# A nanobody against a Pseudomonas gas vesicle protein

The surface we are looking at belongs to a gas vesicle protein from Pseudomonas. It runs along one side of a helix, through a loop and onto neighboring strands, and it is largely hydrophobic, with an arginine among the leucines and aromatic rings.

Here is the target: MVWHGRQTDWLLQRLVQLVNNTELEFGITLTVDAGLISGQLISGKHYFKTMAEAFGGGSADETQEIRDAFKSLWLDEDEGGSPPVQFIHLKNARFFIGGQLEPHGVLWRGTIASVTGFNLGELVA

And here is the starting nanobody: QVQLQESGGGLVQAGGSLRLSCAASGSLSSDNMMGWYRQAPGKQREFVAISLGRLRLYAGSVKGRFTISRDNAKNTVYLQMNSLEPEDTAVYYCNVFWSGKDYWGQGTQVTVSA

Computed backbone of the complex, before any changes:
């Protein structure tokens, strides 16, 4: 029998919904195909705001258009969660691969369906 | 089927304290998330606090004043509310999230007079 899809963890979906609808952030470690990824669970709005700020360091007109595009993405996060949330966002995310924790954190976005397990709290180096 | 019984609401003067309780009955495994939400007149229901395992999270407006605690043996969650302010006046709802489904209490009124 062919497996038709990966089950989505309902508890993880709820935690993602919670951070999307509040100002909460907290440490989490996810099991994904590449290994473990550890960071702070943040809202989609926070993710796109941070992306816009990274592009908004300059004063050029082209930089402003990029900032405005990212701002429109995070305003769309207010559409509510009529469909189940599908994406999960981390800040200061670090992969743990082959017994090594990556030395610096990045902003990370993935699908909830690609997560095969999780635990609360970040990995410490 | 999960049923929730809330208690502990009432009228209190500003600066006072109340403790809310919510007992969940029915077949629940310990991997549920319990929490409190509130709704003031004319406003949307808002997050107050949650408890999941050792995780305790609070809305910024209540952090430092409210404490959520949990007795897993009794499937009961508590909300200790200290230093109450008139802005805390609302109907407080117990929530249990388990097995992909939300369960809500009927709400208990908390009124904080100036």
């Amino acid at each position: 029998m062919v497996w038709h899809g990966r089950q989505t963890d309902w508890l993880l979906q709820r935690l993602v919904q919670l951070v999307n609808n509040t100002e909460l952030e907290f440490g989490i470690t996810l099991t994904v195909d590449a290994g473990l990824i550890s960071g702070q669970l943040i809202s989609g709005k926070h993710y796109f705001k941070t992306m816009a700020e990274a592009f908004g360091g300059g004063s050029a007109d082209e930089t402003q258009e990029i900032r405005d595009a990212f701002k429109s993405l995070w305003l769309d996060e207010d559409e509510g969660g009529s469909p189940p949330v599908q994406f999960i966002h981390l800040k200061n995310a670090r992969f743990f691969i082959g017994g090594q924790l990556e030395p610096h954190g990045v902003l990370w976005r993935g699908t909830i369906a690609s997560v095969t397990g999780f635990n609360l709290g970040e990995l410490v180096a | 089927q999960v049923q929730l019984q809330e208690s502990g609401g009432g009228l209190v003067q500003a600066g006072g304290s109340l403790r809310l309780s919510c007992a969940a009955s029915g077949s629940l495994s310990s991997d549920n998330m319990m929490g409190w939400y509130r709704q003031a007149p004319g406003k949307q229901r808002e997050f107050v606090a949650i408890s999941l395992g050792r995780l305790r999270l609070y809305a910024g407006s209540v952090k430092g004043r409210f404490t959520i605690s949990r007795d897993n043996a009794k499937n009961t969650v508590y909300l200790q509310m200290n230093s109450l302010e008139p802005e805390d006046t609302a109907v407080y709802y117990c929530n249990v999230f388990w097995s992909g489904k939300d369960y809500w209490g009927q709400g208990t009124q908390v009124t904080v007079s100036a």

We number residues sequentially along each chain, without an antibody numbering scheme. All structures and binding effects come from a computer model, and none is measured.

At the outset, the nanobody's CDR3 meets the target helix at Trp10 and Arg14. CDR2 covers the target's Leu11, Leu15, Leu18, Leu24, Phe26 and Leu120, while framework Phe47 rests on Leu18, Thr22 and Leu24. Every replacement is made in the nanobody, and each step is compared with the current lead.

## 1. Ser99 to Gly and Gly100 to Pro

With these CDR3 replacements, predicted affinity rises. Both old residues only graze the target's Trp10. Gly99 still does, but Pro100 lies against it, and the binder's Phe97 and Asp102 gain packing with target Leu11 and Arg14, respectively. Proline stiffens a loop and suits an aromatic face, though we cannot separate its effect from glycine's. This pair becomes the current lead.

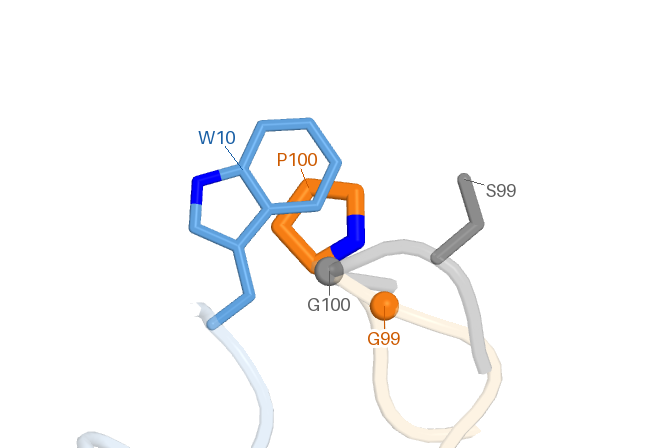
Ser99 to Gly and Gly100 to Pro beside target Trp10, with old side chains in gray, new ones in orange and target residues in blue. Dashes in these pictures mark polar contacts in a single prediction; the description keeps to bonds found in a majority of the models.

## 2. Met33 to Ile

This CDR1 variant is predicted to bind worse. Methionine lies against the target's Arg14, and isoleucine touches Leu11 as well, but the packing just gained by binder Phe97 and Asp102 disappears. Branching close to the backbone may disturb these neighbors.

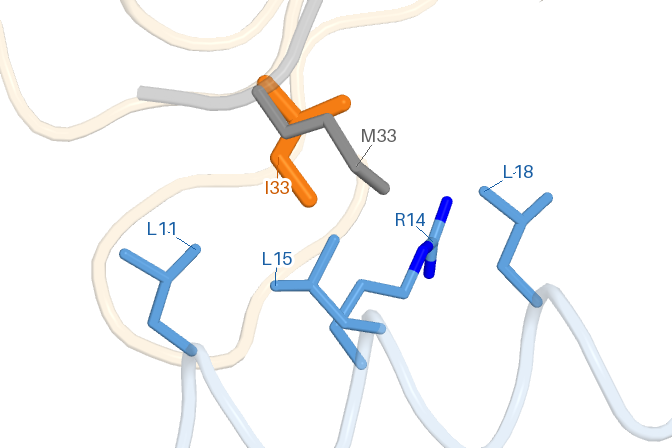
Met33 to Ile, with target Leu11, Arg14, Leu15 and Leu18.

## 3. Leu57 to Phe and Asp102 to Gln

Computed binding goes down sharply, and the nanobody sits differently. In CDR2, position 57 trades target Phe26 for Leu18 while keeping Leu24. In CDR3, position 102 gives up its salt bridge and packing with target Arg14 and hydrogen-bonds to Asn21 instead. Losing the charge pair is a plausible cause, but the larger ring could contribute too.

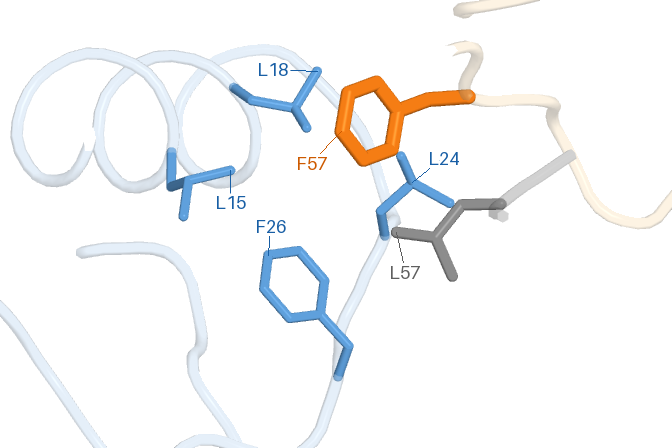
Leu57 to Phe, with target Leu15, Leu18, Leu24 and Phe26.

## 4. Asn95 to His

The calculation disfavors this CDR3 replacement. Asparagine hydrogen-bonds to the target's Arg14, whereas histidine hardly reaches it, and binder Asp102 stops packing there. The ring probably fits less well among the polar groups around the arginine.

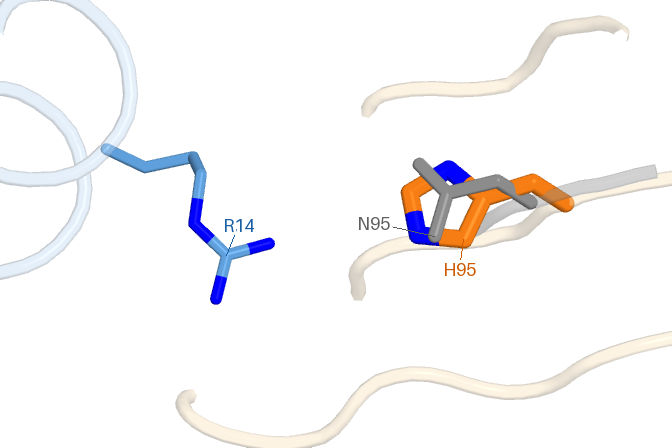
Asn95 to His, with target Arg14.

## 5. Leu57 to Gln

Here the nanobody is more likely to bind, by the model. Glutamine rests on the target's Leu24 and Phe26 just as leucine does, so the contacts do not explain the gain. Perhaps its carbons maintain the packing while its amide faces water. We carry Gln57 forward.

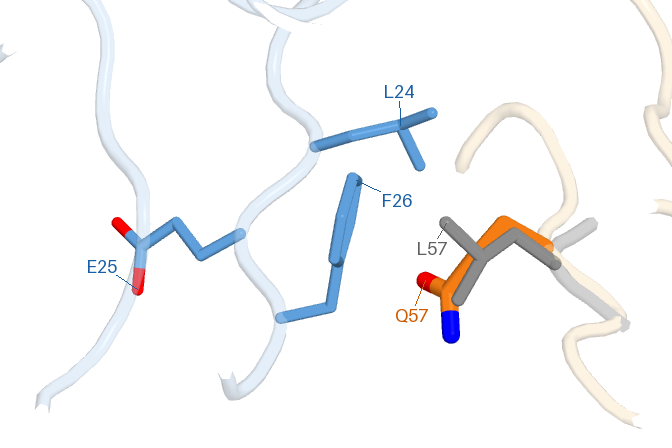
Leu57 to Gln, with target Leu24, Glu25 and Phe26.

## 6. Met33 to Leu

Predicted affinity stays about level. Leucine keeps the contact with target Arg14 and adds Leu15, while the binder's framework Tyr37 loses its hydrogen bond to Arg14. The gain and loss may cancel, and the current lead keeps methionine.

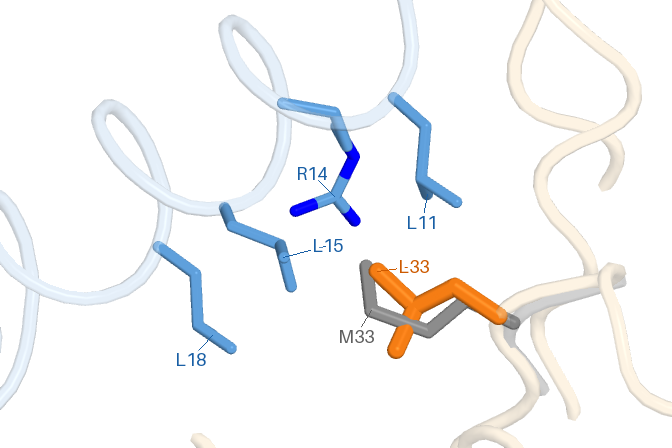
Met33 to Leu, with target Leu11, Arg14, Leu15 and Leu18.

## 7. Leu55 to Ile and Gly99 to Ser

This pair is strongly disfavored by the calculation. In the current lead, CDR2's Leu55 sits on target Phe26 and Leu120, and Gly99 brushes Trp10. The variant cannot be placed reliably on the target, so we have no new contacts to read and cannot blame either replacement alone.

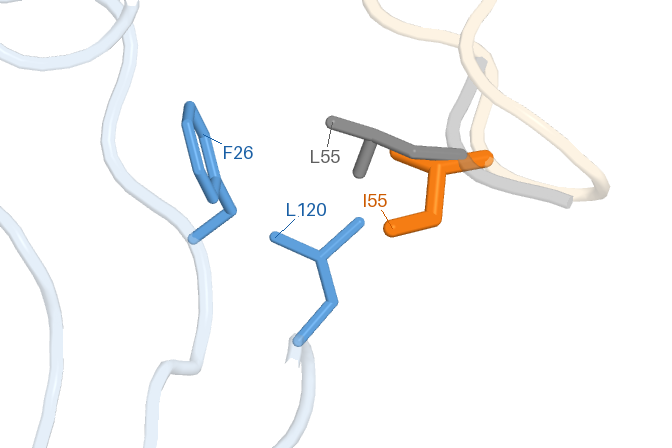
Leu55 to Ile near target Phe26 and Leu120, with the variant laid onto the earlier design's pose.

## 8. Phe97 to Trp

Predicted affinity falls steeply. In CDR3, phenylalanine spans the target's Trp10, Leu11 and Arg14, but tryptophan keeps only Arg14. That arginine also loses its hydrogen bond from binder Tyr37 and its salt bridge with Asp102. The double ring seems too large to fit without displacing these partners.

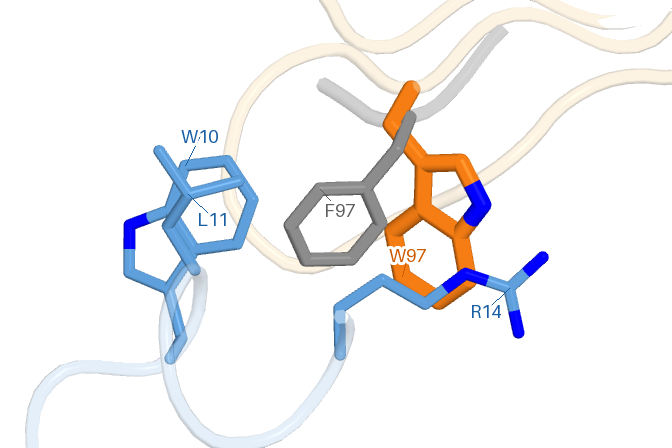
Phe97 to Trp, with target Trp10, Leu11 and Arg14.

## 9. Asp31 to Pro and Leu55 to Glu

Together these make the nanobody less likely to bind, by the model. In CDR1, position 31 loses its faint touch on target Leu11, and Glu55 only skims Phe26 and Leu120, where leucine packs. Binder Asn32 gains contact with target Trp10, but Tyr37 loses its bond to Arg14. A carboxylate is a poor match for a hydrophobic patch, although the proline may share the cost.

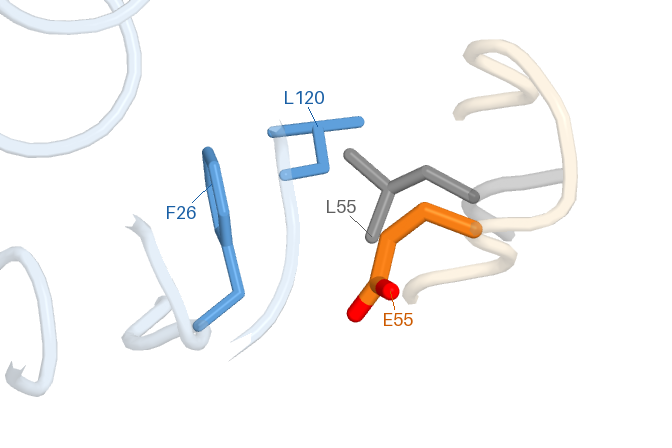
Leu55 to Glu, with target Phe26 and Leu120.

## 10. Ile50 to Tyr and Leu55 to Phe

With two aromatic rings added to CDR2, computed binding goes down. Tyr50 keeps isoleucine's contact with target Leu18, and binder Met33 picks up Leu15. Phe55, however, holds only target Leu120 and lets go of Phe26. One or both rings may fit less well than the smaller aliphatic side chains.

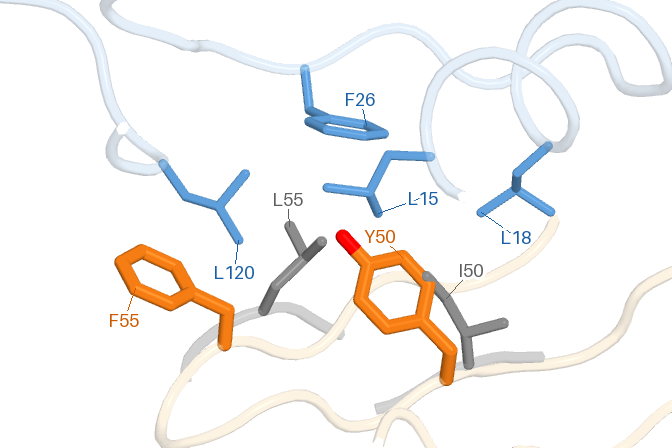
Ile50 to Tyr and Leu55 to Phe, with target Leu15, Leu18, Phe26 and Leu120.

## 11. Gly99 to Asn and Asp102 to Tyr

The result is predicted to bind far worse. Before, Gly99 grazes target Trp10 and Asp102 forms a salt bridge with Arg14; afterward, the model finds no dependable placement. Tyrosine cannot supply that negative charge, which echoes step 3, but again a second replacement clouds the cause.

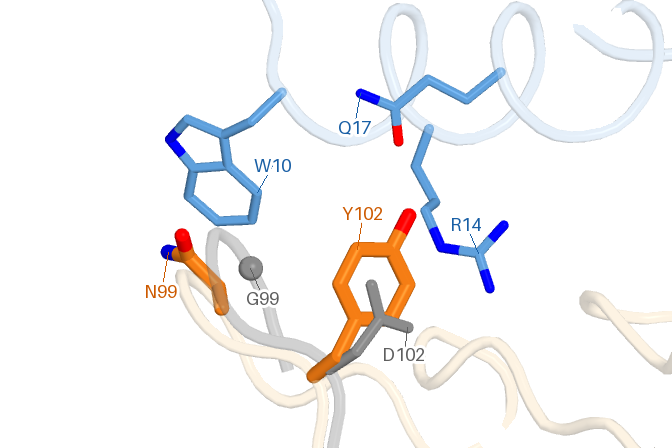
Asp102 to Tyr and Gly99 to Asn near target Trp10, Arg14 and Gln17, with the variant laid onto the earlier design's pose.

## 12. Met33 to Phe

Computed binding goes down a long way. The ring reaches beyond target Arg14 to Leu11, Leu15 and Leu18, yet binder Tyr37 loses its bond to Arg14 and Leu52 loses contact with target Leu120. Leucine at position 33 costs the same hydrogen bond with little effect, so crowding by the rigid ring is a likelier explanation. Touching more residues need not mean fitting better.

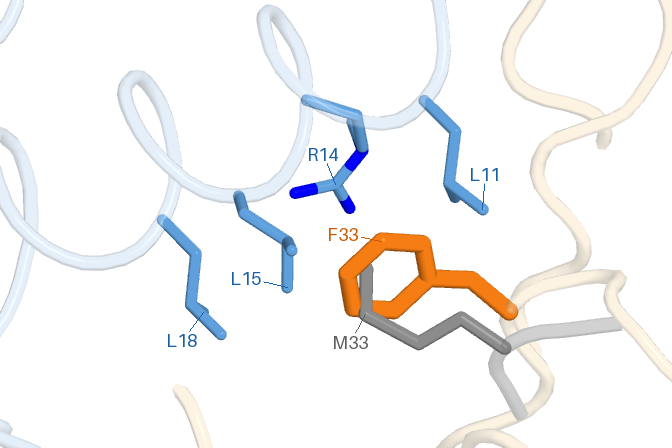
Met33 to Phe, with target Leu11, Arg14, Leu15 and Leu18.

## 13. Ile50 to Leu and Phe97 to Tyr

The calculation disfavors this conservative pair. Leu50 still lies on target Leu18, and Tyr97 keeps all of phenylalanine's partners while adding a hydrogen bond to the backbone of target Trp10. Nothing in these contacts accounts for the decline, and either replacement could be responsible.

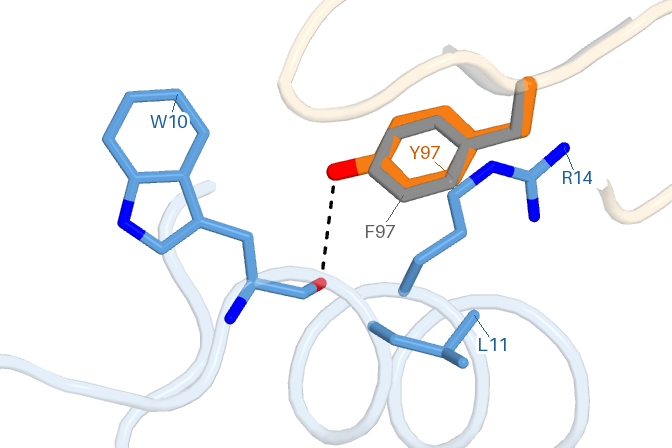
Phe97 to Tyr, with target Trp10, Leu11 and Arg14.

## 14. Gly53 to Gln and Trp98 to Ser

This variant is predicted to bind better. In CDR2, glycine has no lasting contact, whereas Gln53 reaches the target's Leu120. In CDR3, Trp98 has by now lost its starting contact with target Trp10, and serine makes none either. The added packing may help, as may removing a bulky ring, and both replacements enter the current lead.

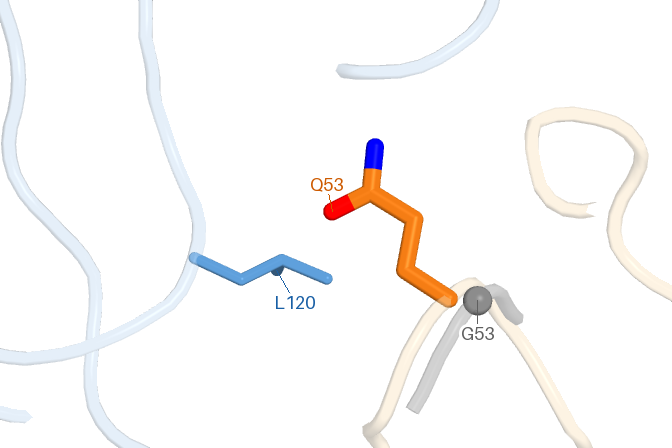
Gly53 to Gln, with target Leu120.

## 15. Gln57 to Leu and Phe97 to Leu

Predicted affinity falls. Position 57 keeps target Leu24 and Phe26, while Leu97 retains Trp10 and Arg14 but misses Leu11. Leucine may be too small to span that part of the helix, although undoing the favorable replacement from step 5 could also explain the result.

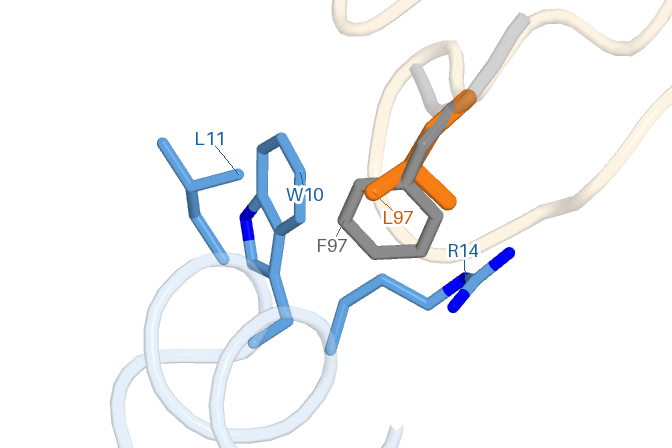
Phe97 to Leu, with target Trp10, Leu11 and Arg14.

## 16. Leu55 to Ile and Tyr58 to Arg

By the model, this CDR2 variant is less likely to bind. Ile55 keeps target Phe26 and Leu120, and position 58 only brushes Leu24 before and after. Binder Asp31 and Ile50 gain contacts with target Leu11 and Phe26, respectively, but Gln53 slips off Leu120. That loss may matter, though we cannot assign it to either replacement.

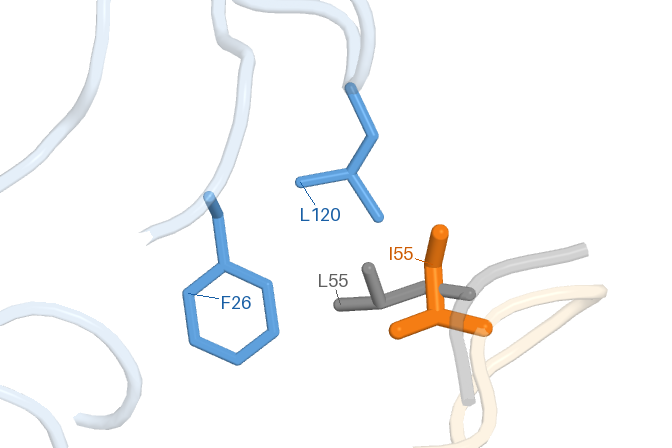
Leu55 to Ile, with target Phe26 and Leu120.

## What this target wants

The best design is the one from step 14, carrying Gly53 to Gln, Leu57 to Gln, Trp98 to Ser, Ser99 to Gly and Gly100 to Pro. It is predicted to bind far better than the starting nanobody, with moderate confidence in the modelled interface.

Its sequence is: QVQLQESGGGLVQAGGSLRLSCAASGSLSSDNMMGWYRQAPGKQREFVAISLQRLRQYAGSVKGRFTISRDNAKNTVYLQMNSLEPEDTAVYYCNVFSGPKDYWGQGTQVTVSA

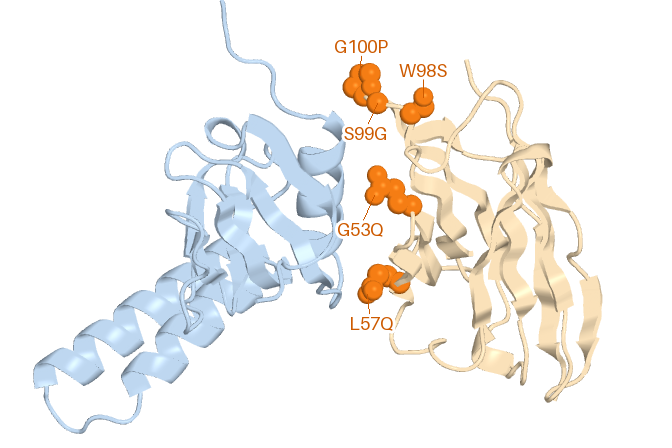
The whole final complex, with the target in pale blue, the binder in pale orange and side chains that differ from the start as orange spheres.

Around the target's Arg14, the predictions favor a negative charge at binder position 102, a hydrogen bond from Tyr37 and a flexible aliphatic residue at 33, either methionine or leucine. Asparagine is preferred to histidine at 95, although its hydrogen bond is not among the final contacts. Phenylalanine at 97 spans target Trp10, Leu11 and Arg14, and the Gly99 and Pro100 pair adds cover on Trp10.

Across the remaining hydrophobic surface, the favored design uses the binder's Phe47, Ile50, Leu52 and Leu55. Its glutamines at 53 and 57 rest on target Leu120 and on Leu24 and Phe26, respectively.

The predictions argue against isoleucine or phenylalanine at 33 and tryptophan at 97. Less certainly, because those replacements come in pairs, they also argue against removing the charge at 102 or replacing Leu55. Above all, they favor side chains that fit while leaving their neighbors' contacts intact.